The target was a substrate-binding periplasmic protein from Aeromonas, possibly a single domain of it, and the binder was a helical minibinder of 73 residues.

Target sequence: MLGLLLLLQSFSSLDKVDNNDIVFYSEQHLPLNGIGADGKPTGFAVETLFLIMKRMGYQEPKIHFLSWADSWYFATQRPNAVLFSTAKTKNRESLFKWACAITTSKISLLSNKDIYIESLKDLHKYKIGVIKADAGEQILLNYNVPTENLYQVSQGEQLIKQLLKNRTDMIAYNESVFNYVNKGVRYKVDGVKSIITLANIPTCFAFNKSVPIKFYKNFVSSFSYVQKTEEYLALKKEYGL

Starting binder sequence: MDFKEILEDVKGKPPGFIEATANFIKNHVDKMSKEEVEELLELLKELEKKLPEMEAEFKSLEKDFKNRLKELE

Modelled complex:
């Protein structure tokens, strides 16, 4: 009985989209986005999103915080999904409509060891920690780094643990996210430096193409407006961006 | 969750969709049974032949499957 009613309501709402039908996906990835100590959504990207939605006249949106791989997959599958804090890579470009940029991600090879890389071809000599599906992994795969050299984990804390235990020689990660995560772990790695920068990539809101064009265009224009406000500029300063 | 069906859904899809799917499956390998992993490895071999441009993603997934099989011995 109840299941039939839900199906009928689902069909009737396909012709109207409001902010309650748009669902946002991302990972726990502070300082950009995640659940804070108070159990509430927080981070620079979350607060930016809230400013945009407020400008558009909407309530704060529903956000699912999942692993990056799950968030990315579900955003490709589910209607009215928006993936955010998404590095706009070549392979991702055609999957979504884009509203850019929340920030520019500096993706680097990071290590506490004395490593010198003259050529990216030399990366096959090293064990490199990566987050599953993260831009760092994609970049290394595009450089044809053998999969045997890529040590995948799901979370930044695991990257740090592997580096500390010398299971990897270096990690491929966002520099600012690394610094945040390394401050928060029990056994941090000291003396970590950038060995080489792999990319500077804009991170954006990535809209499933099913999101209505009117909502998307309003979002883009509201994002542009918000970026010029004193409130947004103060927010950037607060997060050191 | 039917991971064989999910992996088969990559046929005829753009590289970004295939990449998202492969990484999704990788994220769930630690919950798979031996029979599921063996079945997916067979499908993966077929996909590698049909989609050589995605070799890096499929080899990475294959590595995770092989490691999982060792865990289940």
């Amino acid at each position: 009985m109840l299941g039939l009613l839900l199906l009928l309501q689902s069909f009737s709402s396909l012709d109207k989209v409001d902010n309650n039908d748009i669902v946002f996906y991302s990972e726990q990835h502070l300082p950009l986005n995640g659940i804070g100590a108070d159990g509430k959504p927080t981070g620079f990207a979350v607060e930016t999103l809230f400013l945009i939605m407020k400008r558009m006249g909407y309530q704060e949106p529903k956000i699912h915080f999942l692993s990056w791989a799950d968030s990315w997959y579900f955003a490709t599958q589910r209607p009215n999904a928006v993936l955010f804090s998404t590095a706009k890579t070549k392979n991702r470009e055609s999957l979504f409509k884009w509203a850019c940029a929340i920030t520019t991600s500096k993706i680097s090879l990071l290590s506490n060891k004395d490593i010198y890389i003259e050529s990216l071809k030399d990366l096959h000599k090293y064990k490199i920690g990566v987050i599953k599906a993260d831009a760092g992994e994609q970049i290394l795969l595009n450089y044809n780094v053998p999969t045997e050299n890529l040590y995948q984990v799901s979370q930044g804390e695991q990257l740090i643990k592997q580096l500390l235990k010398n299971r990897t020689d270096m990690i491929a990660y966002n520099e600012s996210v690394f610094n945040y995560v390394n401050k928060g772990v029990r056994y941090k790695v000291d003396g970590v430096k950038s060995i080489i920068t792999l990319a500077n990539i804009p991170t954006c809101f990535a809209f499933n193409k099913s999101v209505p064009i009117k909502f998307y265009k309003n979002f883009v224009s509201s994002f542009s407006y918000v970026q010029k406000t004193e409130e947004y500029l103060a927010l950037k300063k607060e997060y050191g961006l | 969750m039917d991971f064989k069906e999910i992996l088969e859904d990559v046929k005829g899809k753009p590289p970004g969709f295939i990449e998202a799917t492969a990484n999704f499956i990788k994220n769930h390998v630690d919950k798979m049974s031996k029979e599921e992993v063996e079945e997916l490895l067979e499908l993966l071999k077929e996909l590698e032949k049909k989609l050589p441009e995605m070799e890096a993603e499929f080899k990475s997934l294959e590595k995770d499957f092989k490691n999982r099989l060792k865990e289940l011995e």

The site on the target included an aromatic helical patch (Trp72, Tyr73, Phe74) bordered by Asp70, Gln77 and Asn91, and a neighbouring, mostly polar stretch from Ala133 to Gln152. The starting binder met it mainly through helices 2 and 4. Each step was compared with the parent, the best design up to that point. All structures and effects described here are unverified predictions from a structural model.

## Step 1: A20Y, N27R, A56L, D64E

Following these swaps, predicted binding was sharply reduced. The variant could not be placed reliably, so its contacts were unknown. In the parent, binder Ala20 had rested against target Trp72, and Ala56 against target Leu141, both on helix faces turned toward the site. Binder Asn27 had hydrogen-bonded to target Ser67, Asp70 and Ser154, while Asp64 had no stable partner. Larger side chains may have crowded the interface, but no single swap could be blamed. The parent was kept.

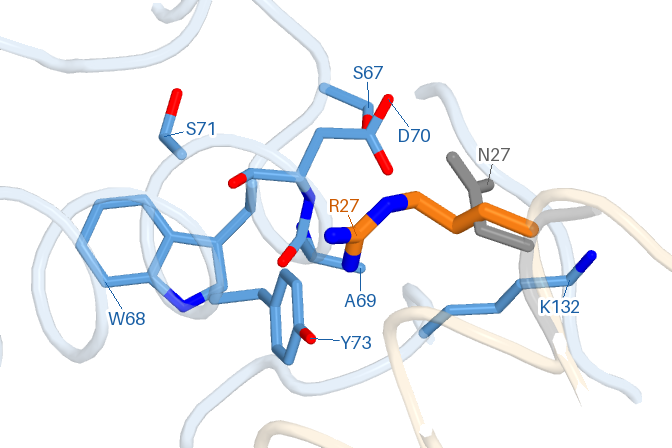
N27R, laid onto the parent's pose near target Ser67, Ala69 and Asp70, with the old side chain gray, the new one orange and target residues blue. Only one of the repeated predictions is pictured each time, with dashes for its possible hydrogen bonds; a bond that most other predictions lack is treated as absent in the text.

## Step 2: P15Y, E19R, N23W

Once these helix 2 swaps were made, the modelled interaction was badly undermined. No dependable binding geometry emerged. Binder Glu19 had lain against target Trp72 and hydrogen-bonded to Asn91 and Gln138, Asn23 had contacted target Ala133, and Pro15 had grazed target Asn91. Arginine replaced a hydrogen-bond acceptor with a donor of opposite charge, and both aromatics added bulk. Any of these might have disturbed the fit, and all were dropped.

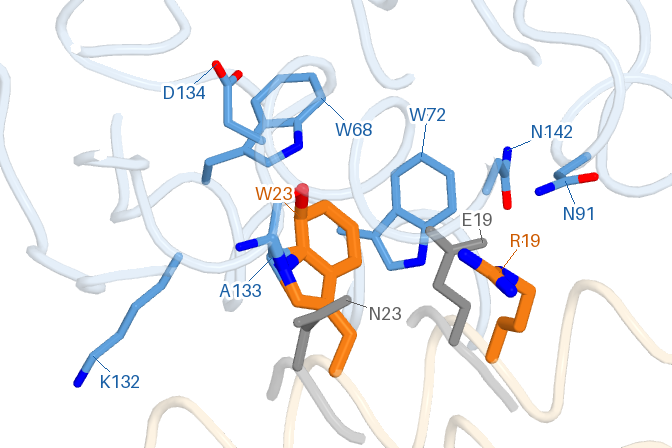
N23W and E19R near target Trp72, Asn91 and Ala133.

## Step 3: F24L, S60A, D64F

In simulations of the complex, this variant bound far less favorably than the parent. Its position on the target was uncertain. Binder Phe24, on helix 2, had nestled against target Asp70, Tyr73 and Phe74, and leucine lacked the broad ring that plausibly suited that patch. On helix 4, however, Ser60 had also touched target Thr147, and the uninvolved Asp64 had become a large hydrophobe, so the cause was not isolated. The parent stayed.

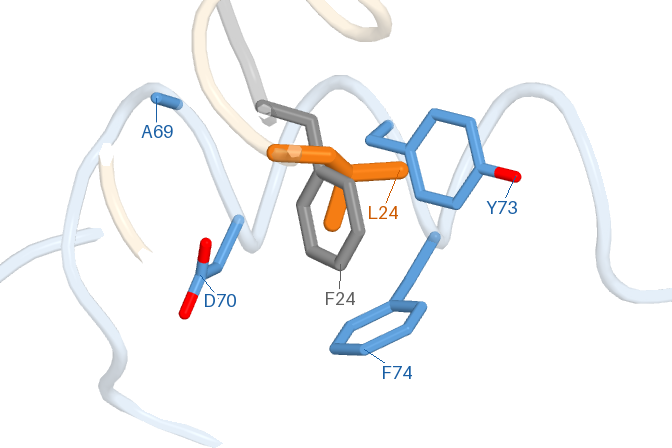
F24L, laid onto the parent's pose beside target Asp70, Tyr73 and Phe74.

## Step 4: P14L, F24Y, K26F, E57S

With these swaps in place, predicted binding fell steeply. The model again found no convincing arrangement. Tyrosine kept the ring at binder position 24 but added a hydroxyl that may not have fitted, and phenylalanine could not reproduce the hydrogen bond from binder Lys26 to target Gln152. Binder Pro14, in a loop, and Glu57, on helix 4, had only brushed target Leu95 and Leu141, respectively. The effects could not be separated, and none of the swaps was kept.

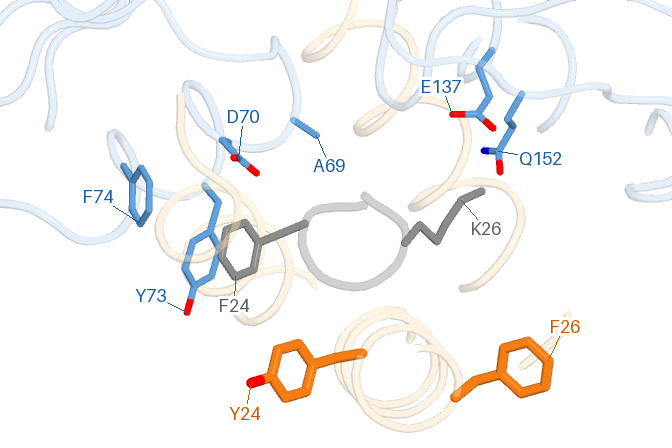
F24Y and K26F, laid onto the parent's pose near target Tyr73, Phe74, Glu137 and Gln152.

## Step 5: F17Y

Bottom line on F17Y: predicted binding was essentially unaffected. Binder Phe17, early in helix 2, had leaned on target Gln77. Tyrosine preserved that contact and added a hydrogen bond to the same residue. Such a bond may gain little when water can satisfy both partners equally well. The parent retained Phe17.

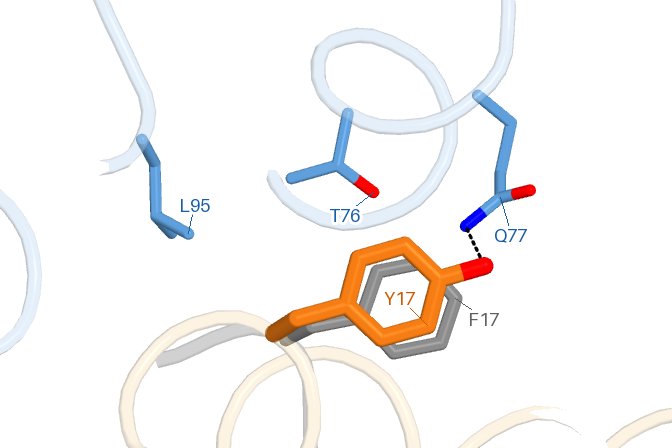
F17Y beside target Thr76, Gln77 and Leu95.

## Step 6: G16M

Following G16M, computed binding was greatly reduced. Binder Gly16, near the start of helix 2, had sat in light contact with target Trp72, Asn91 and Leu95. With methionine there, the complex could no longer be modelled with confidence. Glycine's slight contacts had probably concealed a tight space with no room for a long side chain. Gly16 stayed.

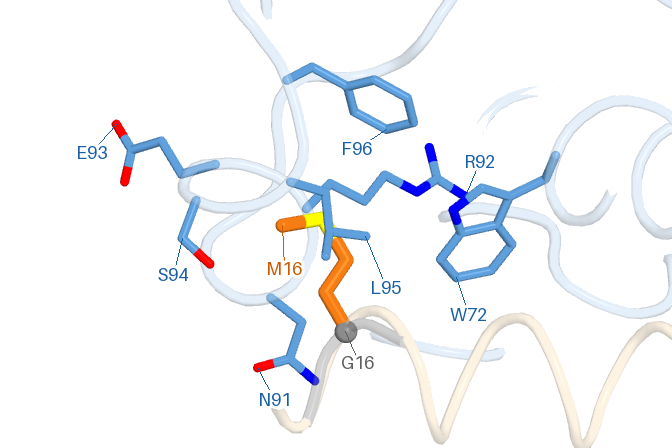
G16M, laid onto the parent's pose among target Trp72, Asn91 and Leu95.

## Step 7: A20Q

Once A20Q was made, the predicted interaction was severely weakened. The methyl group of binder Ala20 had fitted against target Trp72, whereas the glutamine variant had no reliable placement. Together with the tyrosine tried in step 1, this suggested that a larger side chain kept helix 2 from seating against the target's ring. Ala20 was retained.

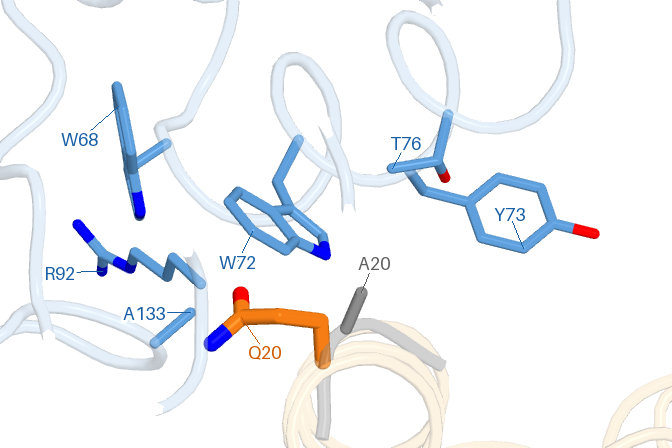
A20Q near target Trp72, Tyr73 and Thr76.

## Step 8: P15Y, F17Y, N27D, S60G

In simulations, this variant bound much less favorably than the parent. Its contacts could not be trusted. F17Y had been harmless alone, which cast suspicion on the others. N27D put a negative charge where binder Asn27 had hydrogen-bonded to the acidic target Asp70, a plausible repulsion. Yet P15Y also added bulk near target Asn91, and S60G removed the side chain that had met target Thr147. The set was discarded.

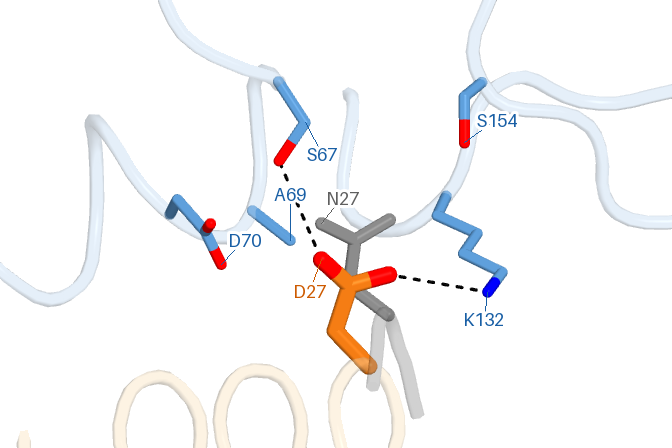
N27D near target Ser67, Asp70 and Ser154.

## Step 9: N23S

With N23S in place, predicted binding rose. In the middle of helix 2, binder Asn23 had contacted target Ala133, while serine settled against target Trp72. The gain came despite the loss of hydrogen bonds from binder Glu19 to target Gln138 and from binder Lys26 to target Gln152. A smaller, neutral side chain may have let the helix sit more comfortably. This variant became the parent.

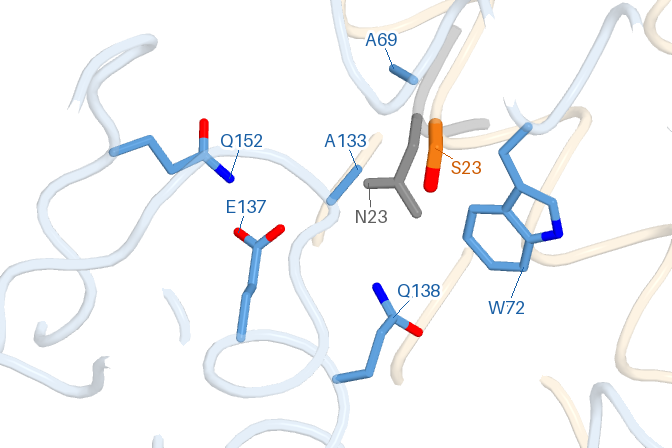
N23S near target Trp72, Ala133 and Gln138.

## Step 10: F17Y, A56G, E57Q, K63R

Bottom line on these swaps: improved binding in the model. On helix 4, binder Ala56 had lacked a stable contact, but the backbone of Gly56 hydrogen-bonded to target Asn144. Binder Glu57 had only skimmed target Gln138 and Leu141, whereas Gln57 lay against Leu141 and hydrogen-bonded to Gln138 and Asn142. An amide can both donate and accept, which probably suited those target amides. Binder Arg63 kept lysine's bond to the backbone of target Thr147, rested against that residue and also reached the backbone of Leu150.

On helix 2, binder Tyr17 hydrogen-bonded to target Gln77, where phenylalanine had leaned on Thr76 and Gln77. Binder Pro15 closed in on target Asn91, and binder Glu19 and Ser23 gained hydrogen bonds to target Asn142 and Gln138, respectively. The credit could not be divided here, and all four swaps were carried forward.

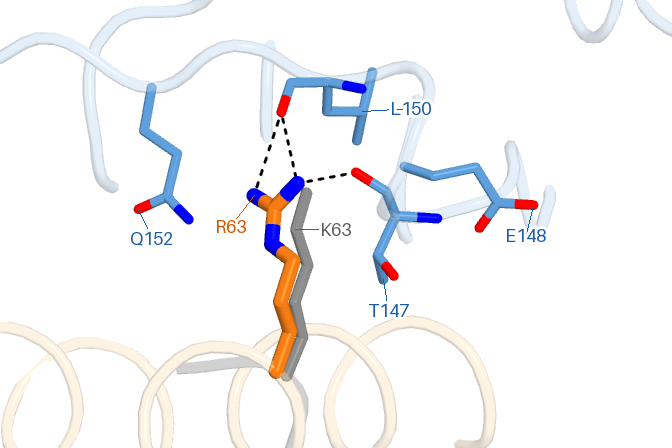
K63R beside target Thr147, Glu148 and Leu150.

## Step 11: E48K, E55S, D64T

Following these swaps, predicted binding was enhanced. Direct contacts did not explain it. Binder position 48, on helix 3, still had no lasting target partner, and positions 55 and 64, on helix 4, still only grazed target Asn144 and Gln152, respectively. Binder Arg63 gained contact with target Glu148 but lost its bonds to the target backbone. Each swap removed a negative charge, which may have helped near a site bearing Asp70, Glu137 and Glu148. The variant became the parent.

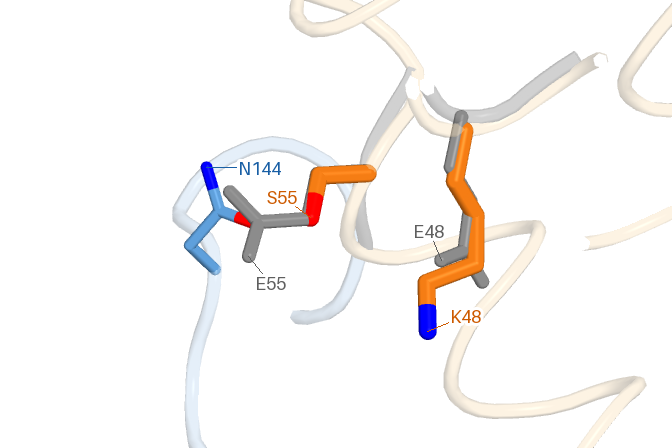
E55S and E48K, shown with target Asn144.

## Step 12: T21Y, S60N, R63E

Once these swaps were made, the modelled interaction was heavily undermined. No credible complex was obtained. Binder Thr21 had sat against target Tyr73, and Ser60 had by now come to touch target Leu141 and hydrogen-bond to Gln152. Both replacements demanded more room. R63E also put an acid where binder arginine had lain against target Thr147 and Glu148. Crowding and repulsion were both possible, and the parent was kept.

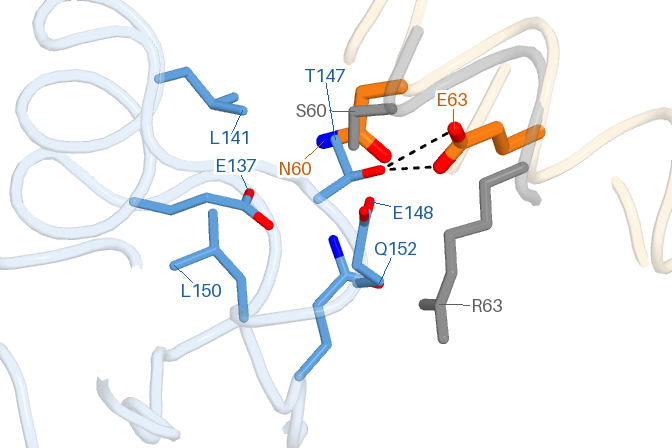
S60N and R63E near target Leu141, Thr147, Glu148 and Gln152.

## Step 13: T21V, S23D, K26R

In simulations, this helix 2 variant bound far less favorably than the parent. Binder Val21 preserved threonine's contact with target Tyr73. Binder Asp23 kept serine's contacts with target Trp72 and Ala133 and its hydrogen bond to Gln138, but brought a negative charge close to target Glu137. Binder Lys26 had formed a salt bridge with that same glutamate, whereas Arg26 merely brushed target Lys132, Leu141 and Gln152. Poorer electrostatics around Glu137 seemed the likeliest cause, uncompensated by a regained bond from binder Arg63 to the backbone of target Thr147. The swaps were dropped.

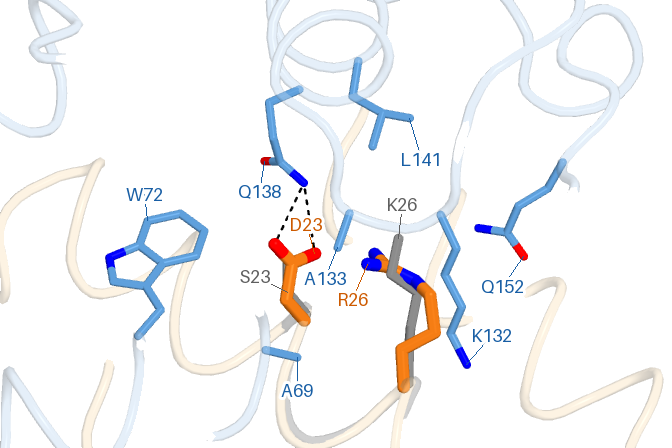
S23D and K26R near target Trp72, Ala133, Gln138 and Gln152.

## Step 14: Q57L

With Q57L in place, predicted binding fell sharply. Binder Gln57 had hydrogen-bonded to target Gln138 and Asn142 while touching Leu141. Leucine held no lasting contact, even with the hydrophobic Leu141. Binder Glu19, Ser23 and Gly56 also lost their bonds to target Asn142, Gln138 and Asn144, respectively. The glutamine therefore appeared to organize a polar network spanning both binder helices, and it was retained.

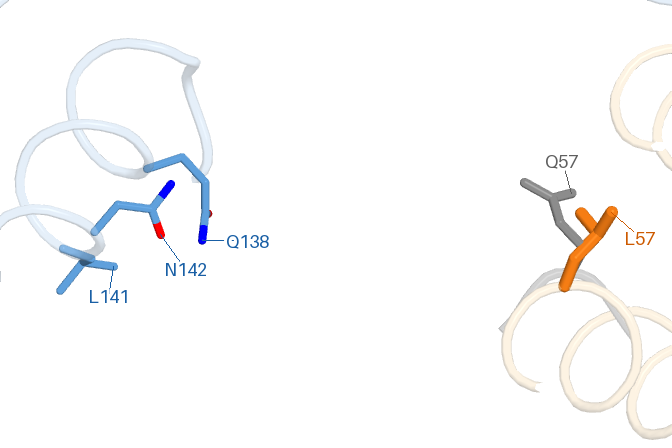
Q57L beside target Gln138, Leu141 and Asn142.

## Step 15: E19L, G56H, Q57I, S60K

Bottom line on these swaps: much poorer predicted binding. The variant had no trustworthy placement. Leucine and isoleucine could not replace the hydrogen bonds from binder Glu19 to target Asn91 and Asn142, or from binder Gln57 to target Gln138 and Asn142. Histidine and lysine added bulk where binder Gly56 and Ser60 had approached target Asn144 and Gln152. The result agreed with step 14 without isolating any swap, and the parent stayed.

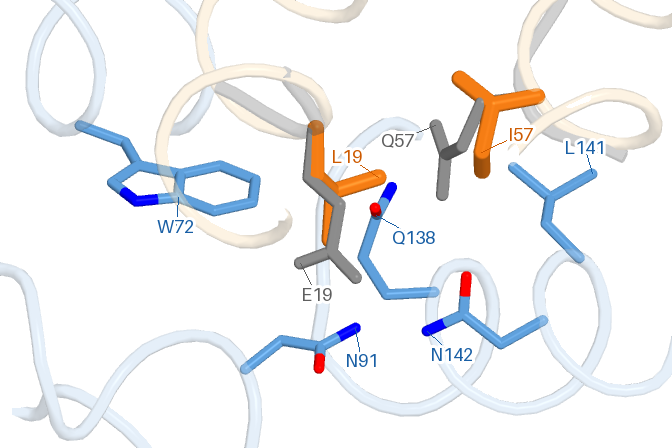
E19L and Q57I, laid onto the parent's pose near target Asn91, Gln138 and Asn142.

## Step 16: R63A

Following R63A, computed binding was practically unaltered. Binder Arg63, on helix 4, had lain along target Thr147 and Glu148, while alanine only just reached Thr147. Those contacts apparently contributed little, perhaps because a long, flexible side chain is costly to hold still. The parent kept Arg63.

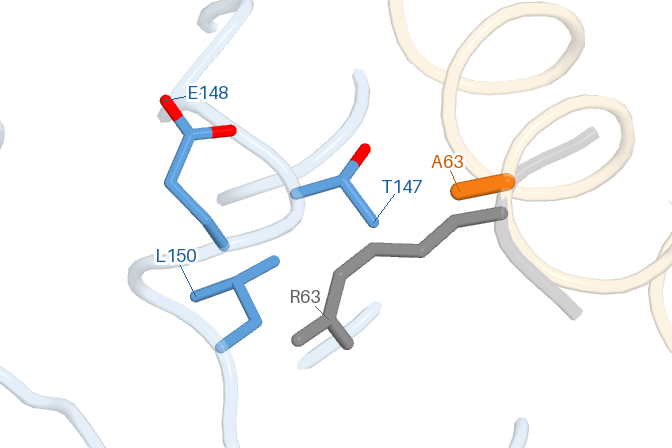
R63A near target Thr147, Glu148 and Leu150.

## The best design

The best design came from step 11 and carried F17Y, N23S, E48K, E55S, A56G, E57Q, K63R and D64T. It was predicted to bind far better than the start, with a confidently modelled interface.

Final binder sequence: MDFKEILEDVKGKPPGYIEATASFIKNHVDKMSKEEVEELLELLKELKKKLPEMSGQFKSLERTFKNRLKELE

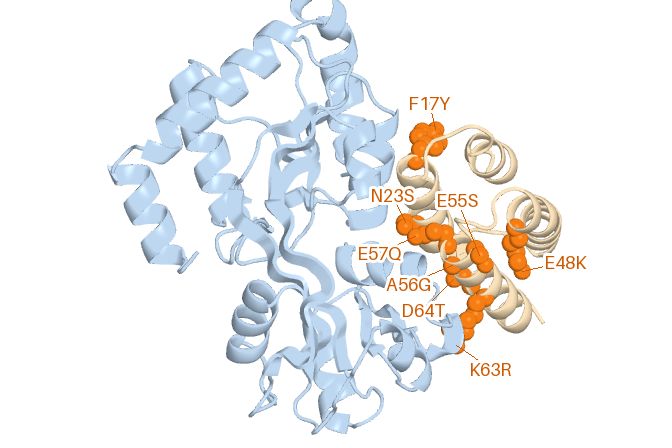
The whole final complex, with the target pale blue, the binder pale orange and side chains that differ from the start as orange spheres.

## What this target wants

The predictions favored a helix 2 that lay close against the target's aromatic patch, with small residues near target Trp72: glycine at binder position 16, alanine at 20 and serine at 23. Binder Phe24 covered target Tyr73 and Phe74, with Ile6 and Thr21 also meeting Tyr73. Around these, binder Asn27 and His28 bonded to target Asp70, binder Glu19 to target Asn91 and Asn142, and binder Lys26 to target Glu137. These flanking and aromatic residues were changed only in groups or not at all, so their individual importance was less certain.

On helix 4, the clearest predicted preference was for glutamine at position 57, facing target Gln138 and Asn142, with compact Gly56 and Ser60 bonding to target Asn144 and Gln152. Binder position 17 accepted either phenylalanine or tyrosine, and position 63 either arginine or alanine.

The predictions argued against bulk at binder positions 16 and 20 and against a hydrophobic side chain at 57. More tentatively, they favored fewer acidic binder residues, especially near target Asp70, Glu137 and Glu148.